# Designing a minibinder for a bacterial nucleotidyl transferase domain

The target is a bacterial polymerase nucleotidyl transferase domain-containing protein.

Target sequence: MIDAKEILNYLTLKKNRFEKECHLVEIGIFGSIARGEQNEKSDIDLIVEFEENTPDLYAIKQRLKDEIQTMFNRPVDICREKYIKPIFKSQILSDAKYA

Starting binder: SPLTFESLVAEARERGLEEAAAVLEREFARTAKEGIDPDEPPRKRGPDGRLYPATELKQARDFLEQAAREAARQ

The predicted pose of the binder on its target:
């Protein structure tokens, strides 16, 4: 079963390429996998930041999402840290694990 | 069942997490656009007829799971 260490190792391995090709500043995971509470059907929940004024972020997010979904054969959701709803933010950030 | 604020509130109540259910109900009733990523994919219609971004629902799911974890520690 997939776990946080496996995902974080992959993200770390690819981080330079993500920074260059996706204008990525920060990438990590949150949610059940980050807490070690995943099951066989758990989604990968990513928390990210991009460079300011990056154009075409919708397309960039889709490319990043598609790559990681293909790698781990499960749904991926990308949440930008600055758009996390304030009511949920402290809890999400307390469990987040960054590459 | 599909991920919606309504299903999350129902799950919270079934698990006896009344404070978490109240928080989710209050957020469900609120229509503020704070925290909405302008590059988010088009919102999907939920069973209650309201449109929700997928990432907002995943944030709410995570909140519920954290509340359940805290309750289990008591």
């Amino acid at each position: 079963m997939i776990d946080a260490k496996e995902i974080l190792n992959y993200l770390t391995l690819k981080k330079n390429r993500f920074e260059k090709e996706c204008h990525l500043v920060e990438i990590g995971i949150f949610g059940s996998i980050a807490r070690g509470e995943q099951n066989e059907k758990s989604d990968i929940d990513l928390i990210v930041e991009f460079e300011e004024n990056t154009p075409d972020l919708y397309a960039i997010k889709q490319r990043l999402k598609d790559e990681i979904q293909t790698m781990f054969n499960r749904p991926v959701d990308i949440c930008r840290e600055k758009y996390i709803k304030p009511i949920f933010k402290s809890q999400i950030l307390s469990d987040a694990k960054y590459a | 069942s599909p991920l919606t604020f309504e299903s999350l509130v129902a799950e919270a109540r079934e698990r006896g997490l009344e404070e978490a259910a109240a928080v989710l109900e209050r957020e469900f009733a609120r229509t503020a656009k704070e925290g909405i990523d302008p590059d988010e994919p088009p919102r999907k219609r939920g069973p209650d007829g309201r449109l929700y971004p997928a990432t907002e629902l995943k944030q709410a799911r995570d909140f519920l799971e954290q509340a359940a974890r805290e309750a289990a520690r008591q």

Nothing here was measured: all structures and binding outcomes are computed predictions.

## The binder's acidic loop and neighboring helices

Round 1 makes the binder changes I36E/E40D/A60M, which are predicted to benefit binding. In the loop, position 36 still only grazes target Y83, and the shorter D40 keeps the salt bridge to target K61. On helix 3, methionine replaces alanine against target F88 and may cover that ring more fully, though no single change can take the credit. This design becomes the baseline.

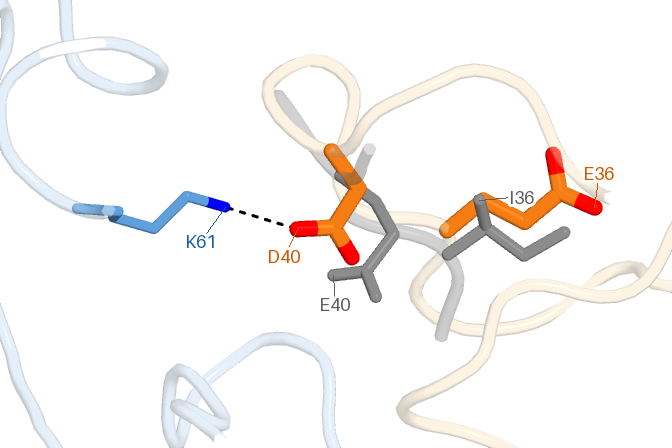
E40D and I36E are shown with target K61, with old side chains in gray, new ones in orange and target residues in blue. Here and below, any dashes link polar atoms that lie close in one sampled model; a bond that most other predictions lack is treated as absent in the text.

With D37E/E56Y/A72R in round 2, predicted binding suffers. In the baseline, D37 forms salt bridges with target K61 and R80, E56 pairs with target K85, and A72 makes no lasting contact. The variant cannot be placed reliably on the target, so its new contacts are unknown and the baseline stays.

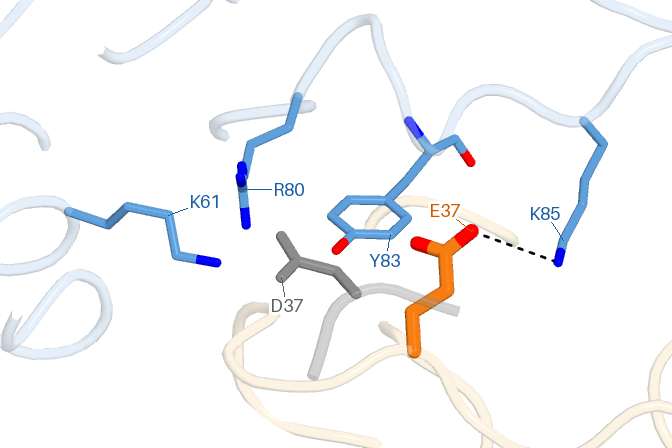
D37E is shown with target K61, R80, Y83 and K85.

Looking at round 3, E27L/D37E/D39E/R69L, the computed verdict is strongly unfavorable. No dependable binding position emerges. The leucines cannot keep the salt bridges from binder E27 to target K85 and from binder R69 to target E37, a plausible cost, while both loop acids facing target R80 grow longer.

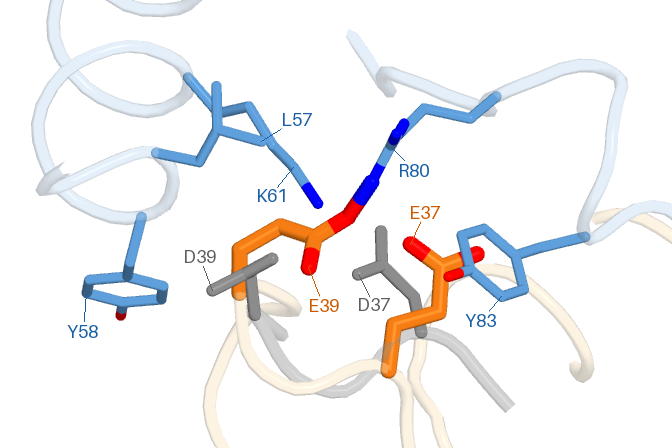
D39E and D37E appear with target L57, K61, R80 and Y83.

Round 4, D37E/E56Y/M60A, is predicted to be highly detrimental. Besides repeating two changes from round 2, it removes the methionine resting on target F88. Less nonpolar contact could contribute, but the modelled complex is too uncertain to confirm that.

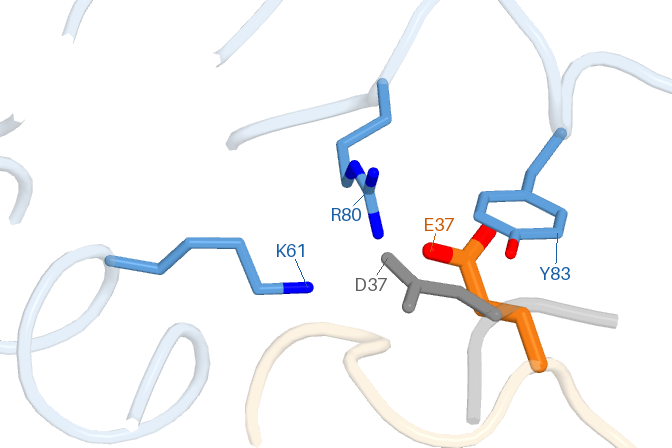
D37E is drawn beside target K61, R80 and Y83.

## Around the target's Y83 and F88

With V23M/E36L/Q59E in round 5, modelled binding suffers badly. Binder V23 and E36 only brush the target, but Q59 on helix 3 nestles against target I84, F88 and I92 and hydrogen bonds to the backbone of target K85. The new arrangement is unresolved, though putting a charge among such greasy neighbors is probably costly.

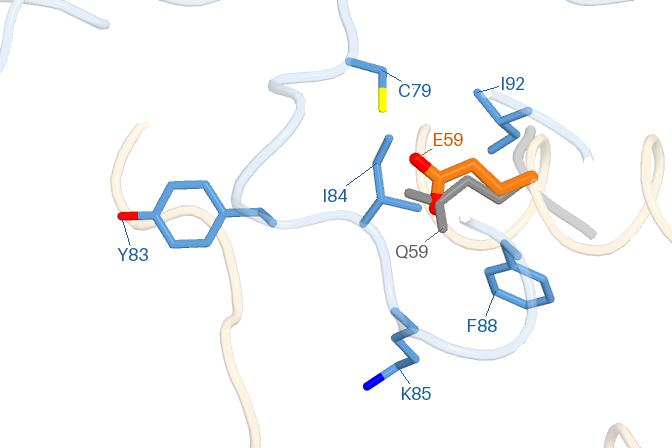
Q59E is shown among target I84, K85, F88 and I92.

For round 6, G35Y/P38M/Q59D, the predicted verdict is strongly unfavorable, with no clear placement. Aspartate is both charged and shorter than glutamine, so it may fit the site at 59 poorly. Replacing glycine and proline beside target Y83 could also reshape the binder's loop.

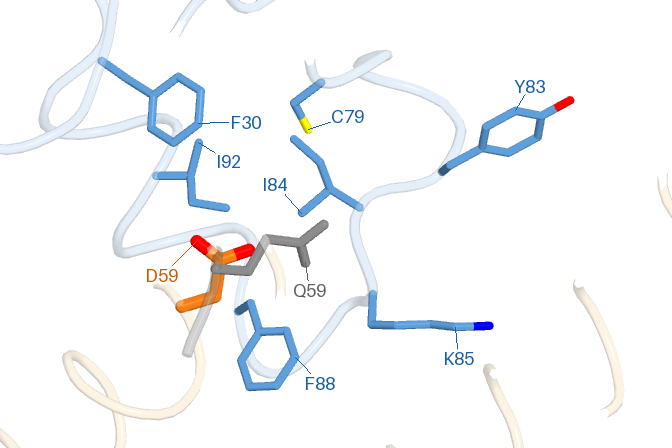
Q59D appears with target F30, I84, K85, F88 and I92.

Round 7, E34Y/P38L/D39I/T55I, is expected to be very detrimental to binding. The original residues touch target P86, Y83, R80 and C79, respectively. Where their replacements sit is unclear, but isoleucine cannot reproduce the salt bridge from binder D39 to target R80.

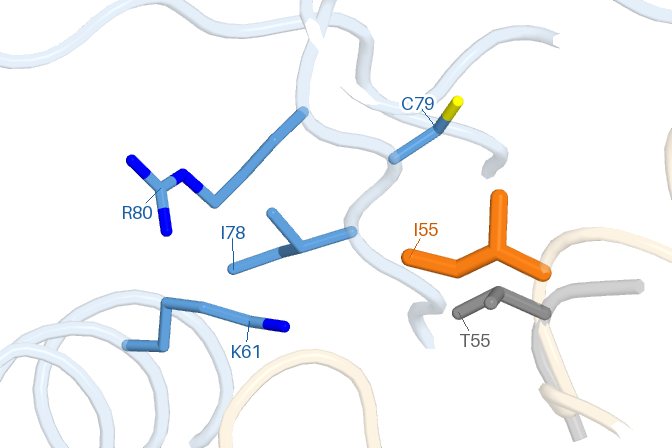
T55I is shown with target K61, I78, C79 and R80.

With E34Y/G35V/D40N/T55M in round 8, predicted binding declines. N40 lacks the charge that paired with target K61, and the other changes add bulk near target P86, Y83 and C79. Either effect might hurt, but there is no trustworthy structure to separate them.

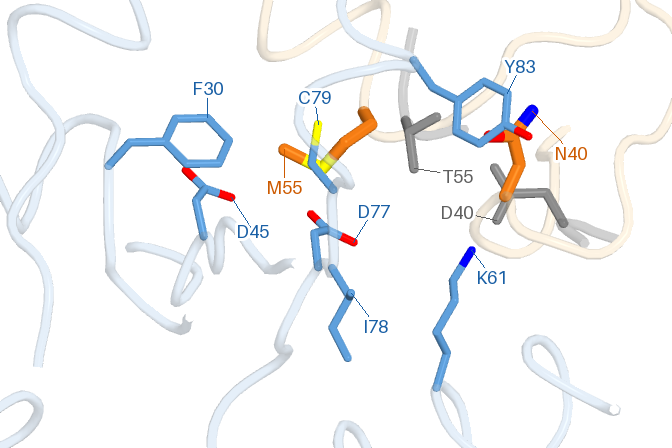
T55M and D40N appear with target K61, D77, C79 and Y83.

## Helix 3 and its charged surroundings

Looking at round 9, P38T/E65W/Q66S, the computed verdict is unfavorable. In the baseline, P38 rests on target Y83, E65 forms a salt bridge with target R35, and Q66 lies against target R35 and Q91. Tryptophan gives up that charge pair and threonine may loosen the loop, although the variant's position is uncertain.

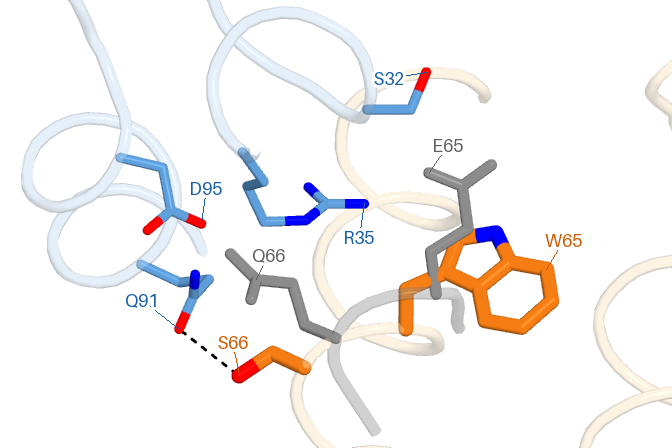
Q66S and E65W are drawn with target S32, R35, Q91 and D95.

Round 10, D39V/E56W/F63G, is predicted to be severely detrimental, and yields no convincing complex. It removes the acids paired with target R80 and K85, along with the ring that meets target F88. Glycine may also destabilize helix 3.

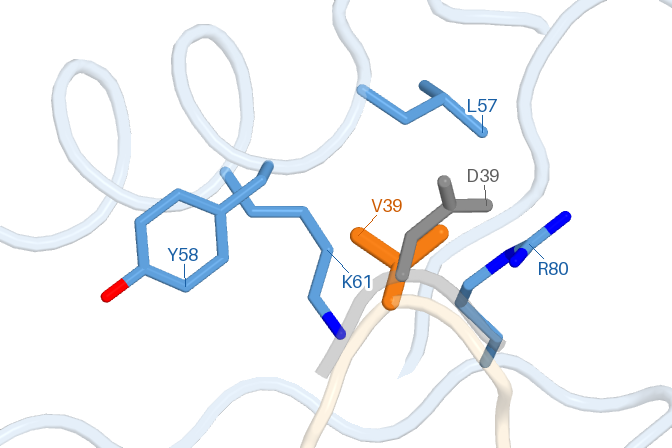
D39V is shown with target L57, Y58, K61 and R80.

With D39Q/Q59Y/R69E in round 11, modelled binding falls sharply. Q39 loses the charge suited to target R80, Y59 may crowd the site beside target F88, and E69 puts an acid where arginine paired with target E37. These are chemical inferences, since the new contacts are unresolved.

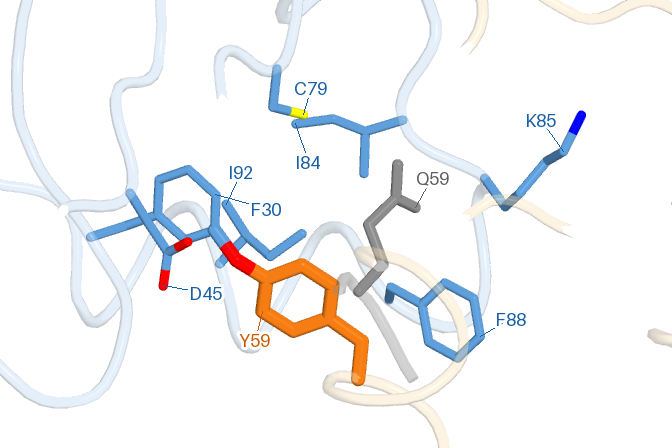
Q59Y appears among target I84, K85, F88 and I92.

For round 12, E27D/E34N/F63M/E65R, the predicted verdict is strongly unfavorable. The changes shorten the acid facing target K85, alter the contact with target P86 and remove an aromatic partner for target F88. Binder R65 might also repel target R35, which glutamate attracted, but the variant has no reliable placement.

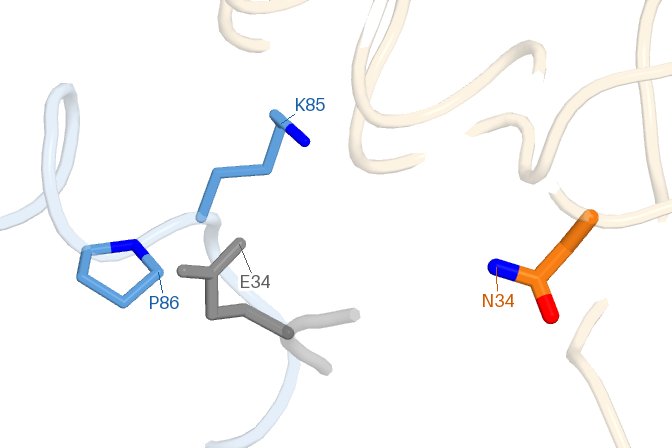
E34N is shown with target K85 and P86, with the variant overlaid on the earlier design's pose.

Round 13, E36D/D62G/F63L, is computed to be highly detrimental. Binder E36 is peripheral, whereas D62 touches target F30 and pairs with target R35, roles glycine cannot fill. Leucine may also match target F88 less well than phenylalanine does, though the structure is too doubtful to tell.

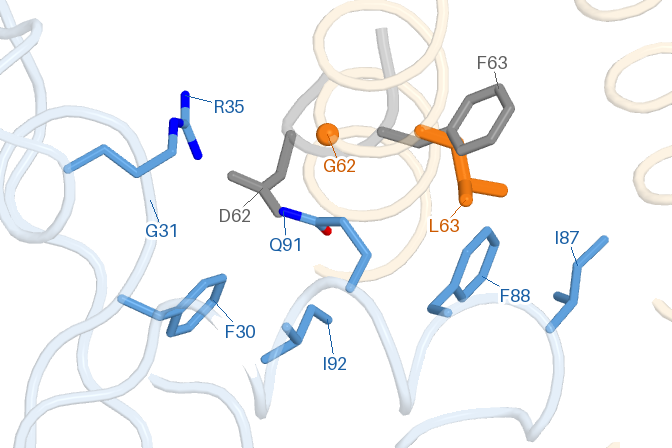
F63L and D62G are drawn with target F30, R35, F88 and Q91.

## The target's basic patch at K61 and R80

With D37Y/D39E/Q59N in round 14, predicted binding suffers. Tyrosine removes the charge shared between target K61 and R80, E39 lengthens a neighboring acid, and N59 may fall short of the target K85 backbone. No clear binding position emerges, and the round 1 design remains the baseline.

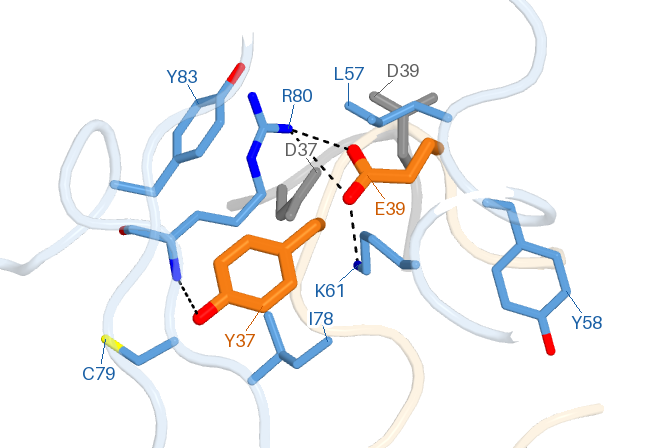
D39E and D37Y appear with target L57, K61, R80 and Y83.

Looking at round 15, A21R/D37E/E56Y, the predicted verdict is strongly favorable. Binder E37 keeps the salt bridges to target K61 and R80, while Y56 lies against target K85 without the former charge pair. Elsewhere, binder F5 gains contact with target Q91, and binder F28 with target K85 and F88. The salt bridges from binder E27 and D40 disappear, as does the contact of T55 with target C79.

Added aromatic packing may outweigh those losses. Yet D37E/E56Y also appears in rounds 2 and 4, and R21 on helix 2 makes no steady contact with the target, so contacts do not explain why this combination differs. All three changes enter the baseline.

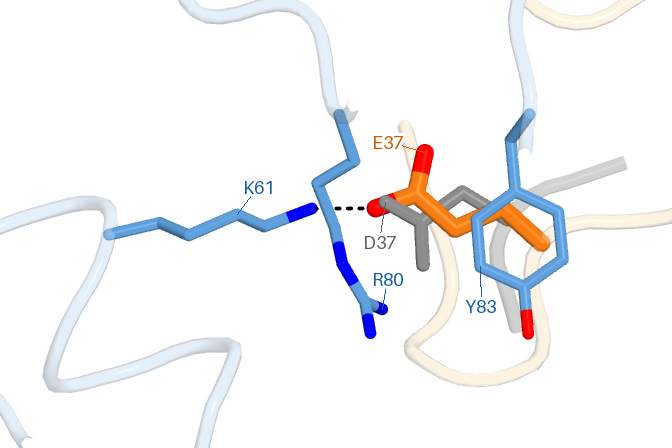
D37E is shown beside target K61, R80 and Y83.

Round 16, E37D/D39N/Y56D, is predicted to be very detrimental, leaving the binder's position uncertain. Aspartate at 37 was workable earlier, so suspicion falls more on neutralizing the partner of target R80 at 39, or on losing the ring against target K85.

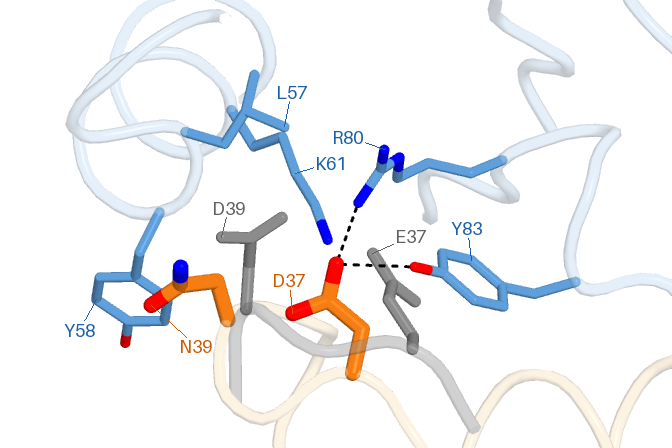
E37D and D39N are drawn with target L57, K61, R80 and Y83.

## The end of helix 3 and the target's R35 and E37

With E36W/D39Y/R69N in round 17, computed binding suffers greatly. W36 makes no lasting contact, and Y39 merely skims target Y83 in place of contacts with target L57 and R80. N69 trades a salt bridge with target E37 for a hydrogen bond. The binder shifts: D40 regains target K61, but F5 and F28 lose their contacts and binder R30 approaches the like-charged target K85. Together, these probably leave a poorer fit.

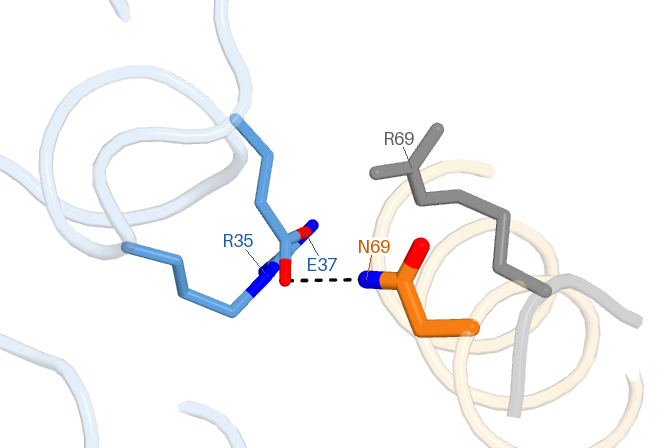
R69N is shown with target R35 and E37.

For round 18, E6A/A12L/K33E/Q66A, the predicted verdict is favorable. Positions 6 and 12 on helix 1 and 33 on helix 2 have no steady target contact before or after. A66 still touches target R35 but leaves target Q91, and binder E27 loses contact with target I87. None of this explains the gain, which might reflect helix stability or overall charge. All four changes join the baseline.

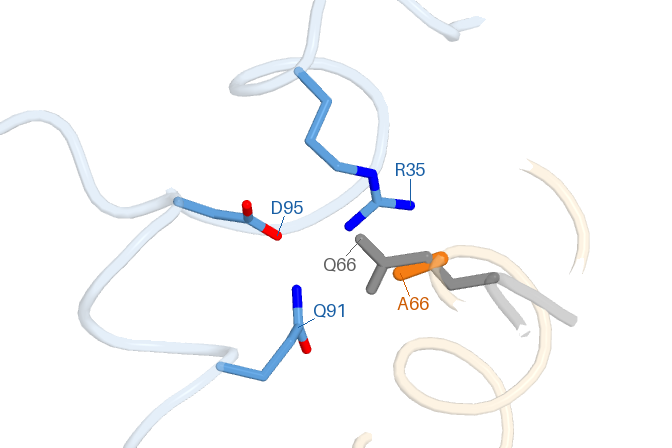
Q66A appears with target R35, Q91 and D95.

Round 19, E34Y/D39Q/A66D, is expected to be highly detrimental to binding. Y34 stays against target P86, while Q39 exchanges the salt bridge to target R80 for packing and a backbone hydrogen bond at target Y58. D66 gains a salt bridge to target R35, but binder D62 loses its own, and binder E70 nears the like-charged target E37. The new contacts apparently fail to repay the losses, and the baseline stays.

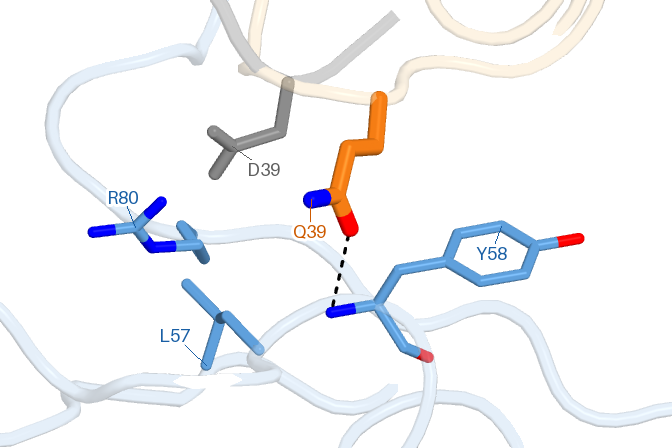
D39Q is drawn with target L57, Y58 and R80.

## The whole interface

The best design by prediction comes from round 18 and carries the changes of rounds 1, 15 and 18. Its computed binding is far better than that of the starting binder.

Final binder: SPLTFASLVAELRERGLEEARAVLEREFARTAEEGEEPDDPPRKRGPDGRLYPATYLKQMRDFLEAAAREAARQ

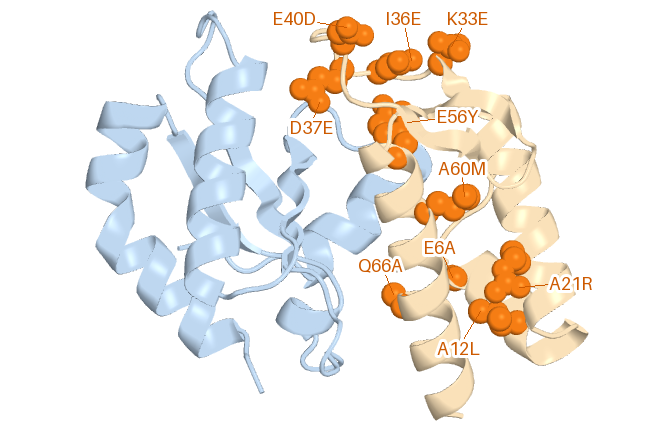
The final complex shows the target in pale blue and the binder in pale orange, with side chains that differ from the start as orange spheres.

The predictions favor a nonpolar center around target F88, supplied by binder L24, F28, M60 and F63. Binder Q59 adds a neutral side chain that packs there while hydrogen bonding to the target K85 backbone. Nearby, binder Y56 lies against target K85, and P38 against target Y83.

Around that center, they favor complementary charges. Binder acids at 37 and 39 meet target R80, with 37 also reaching target K61. Binder K58 pairs with target D43, D45 and D77, binder D62 with target R35, and binder R69 with target E37.

The predictions argue against replacing binder P38, D39, Q59, F63 or R69. Every variant that does so fares worse, even with a similar side chain, although each also carries other changes. They favor keeping those residues, extending nonpolar and aromatic contact near target K85 and F88, and judging changes in combination, including those outside the interface.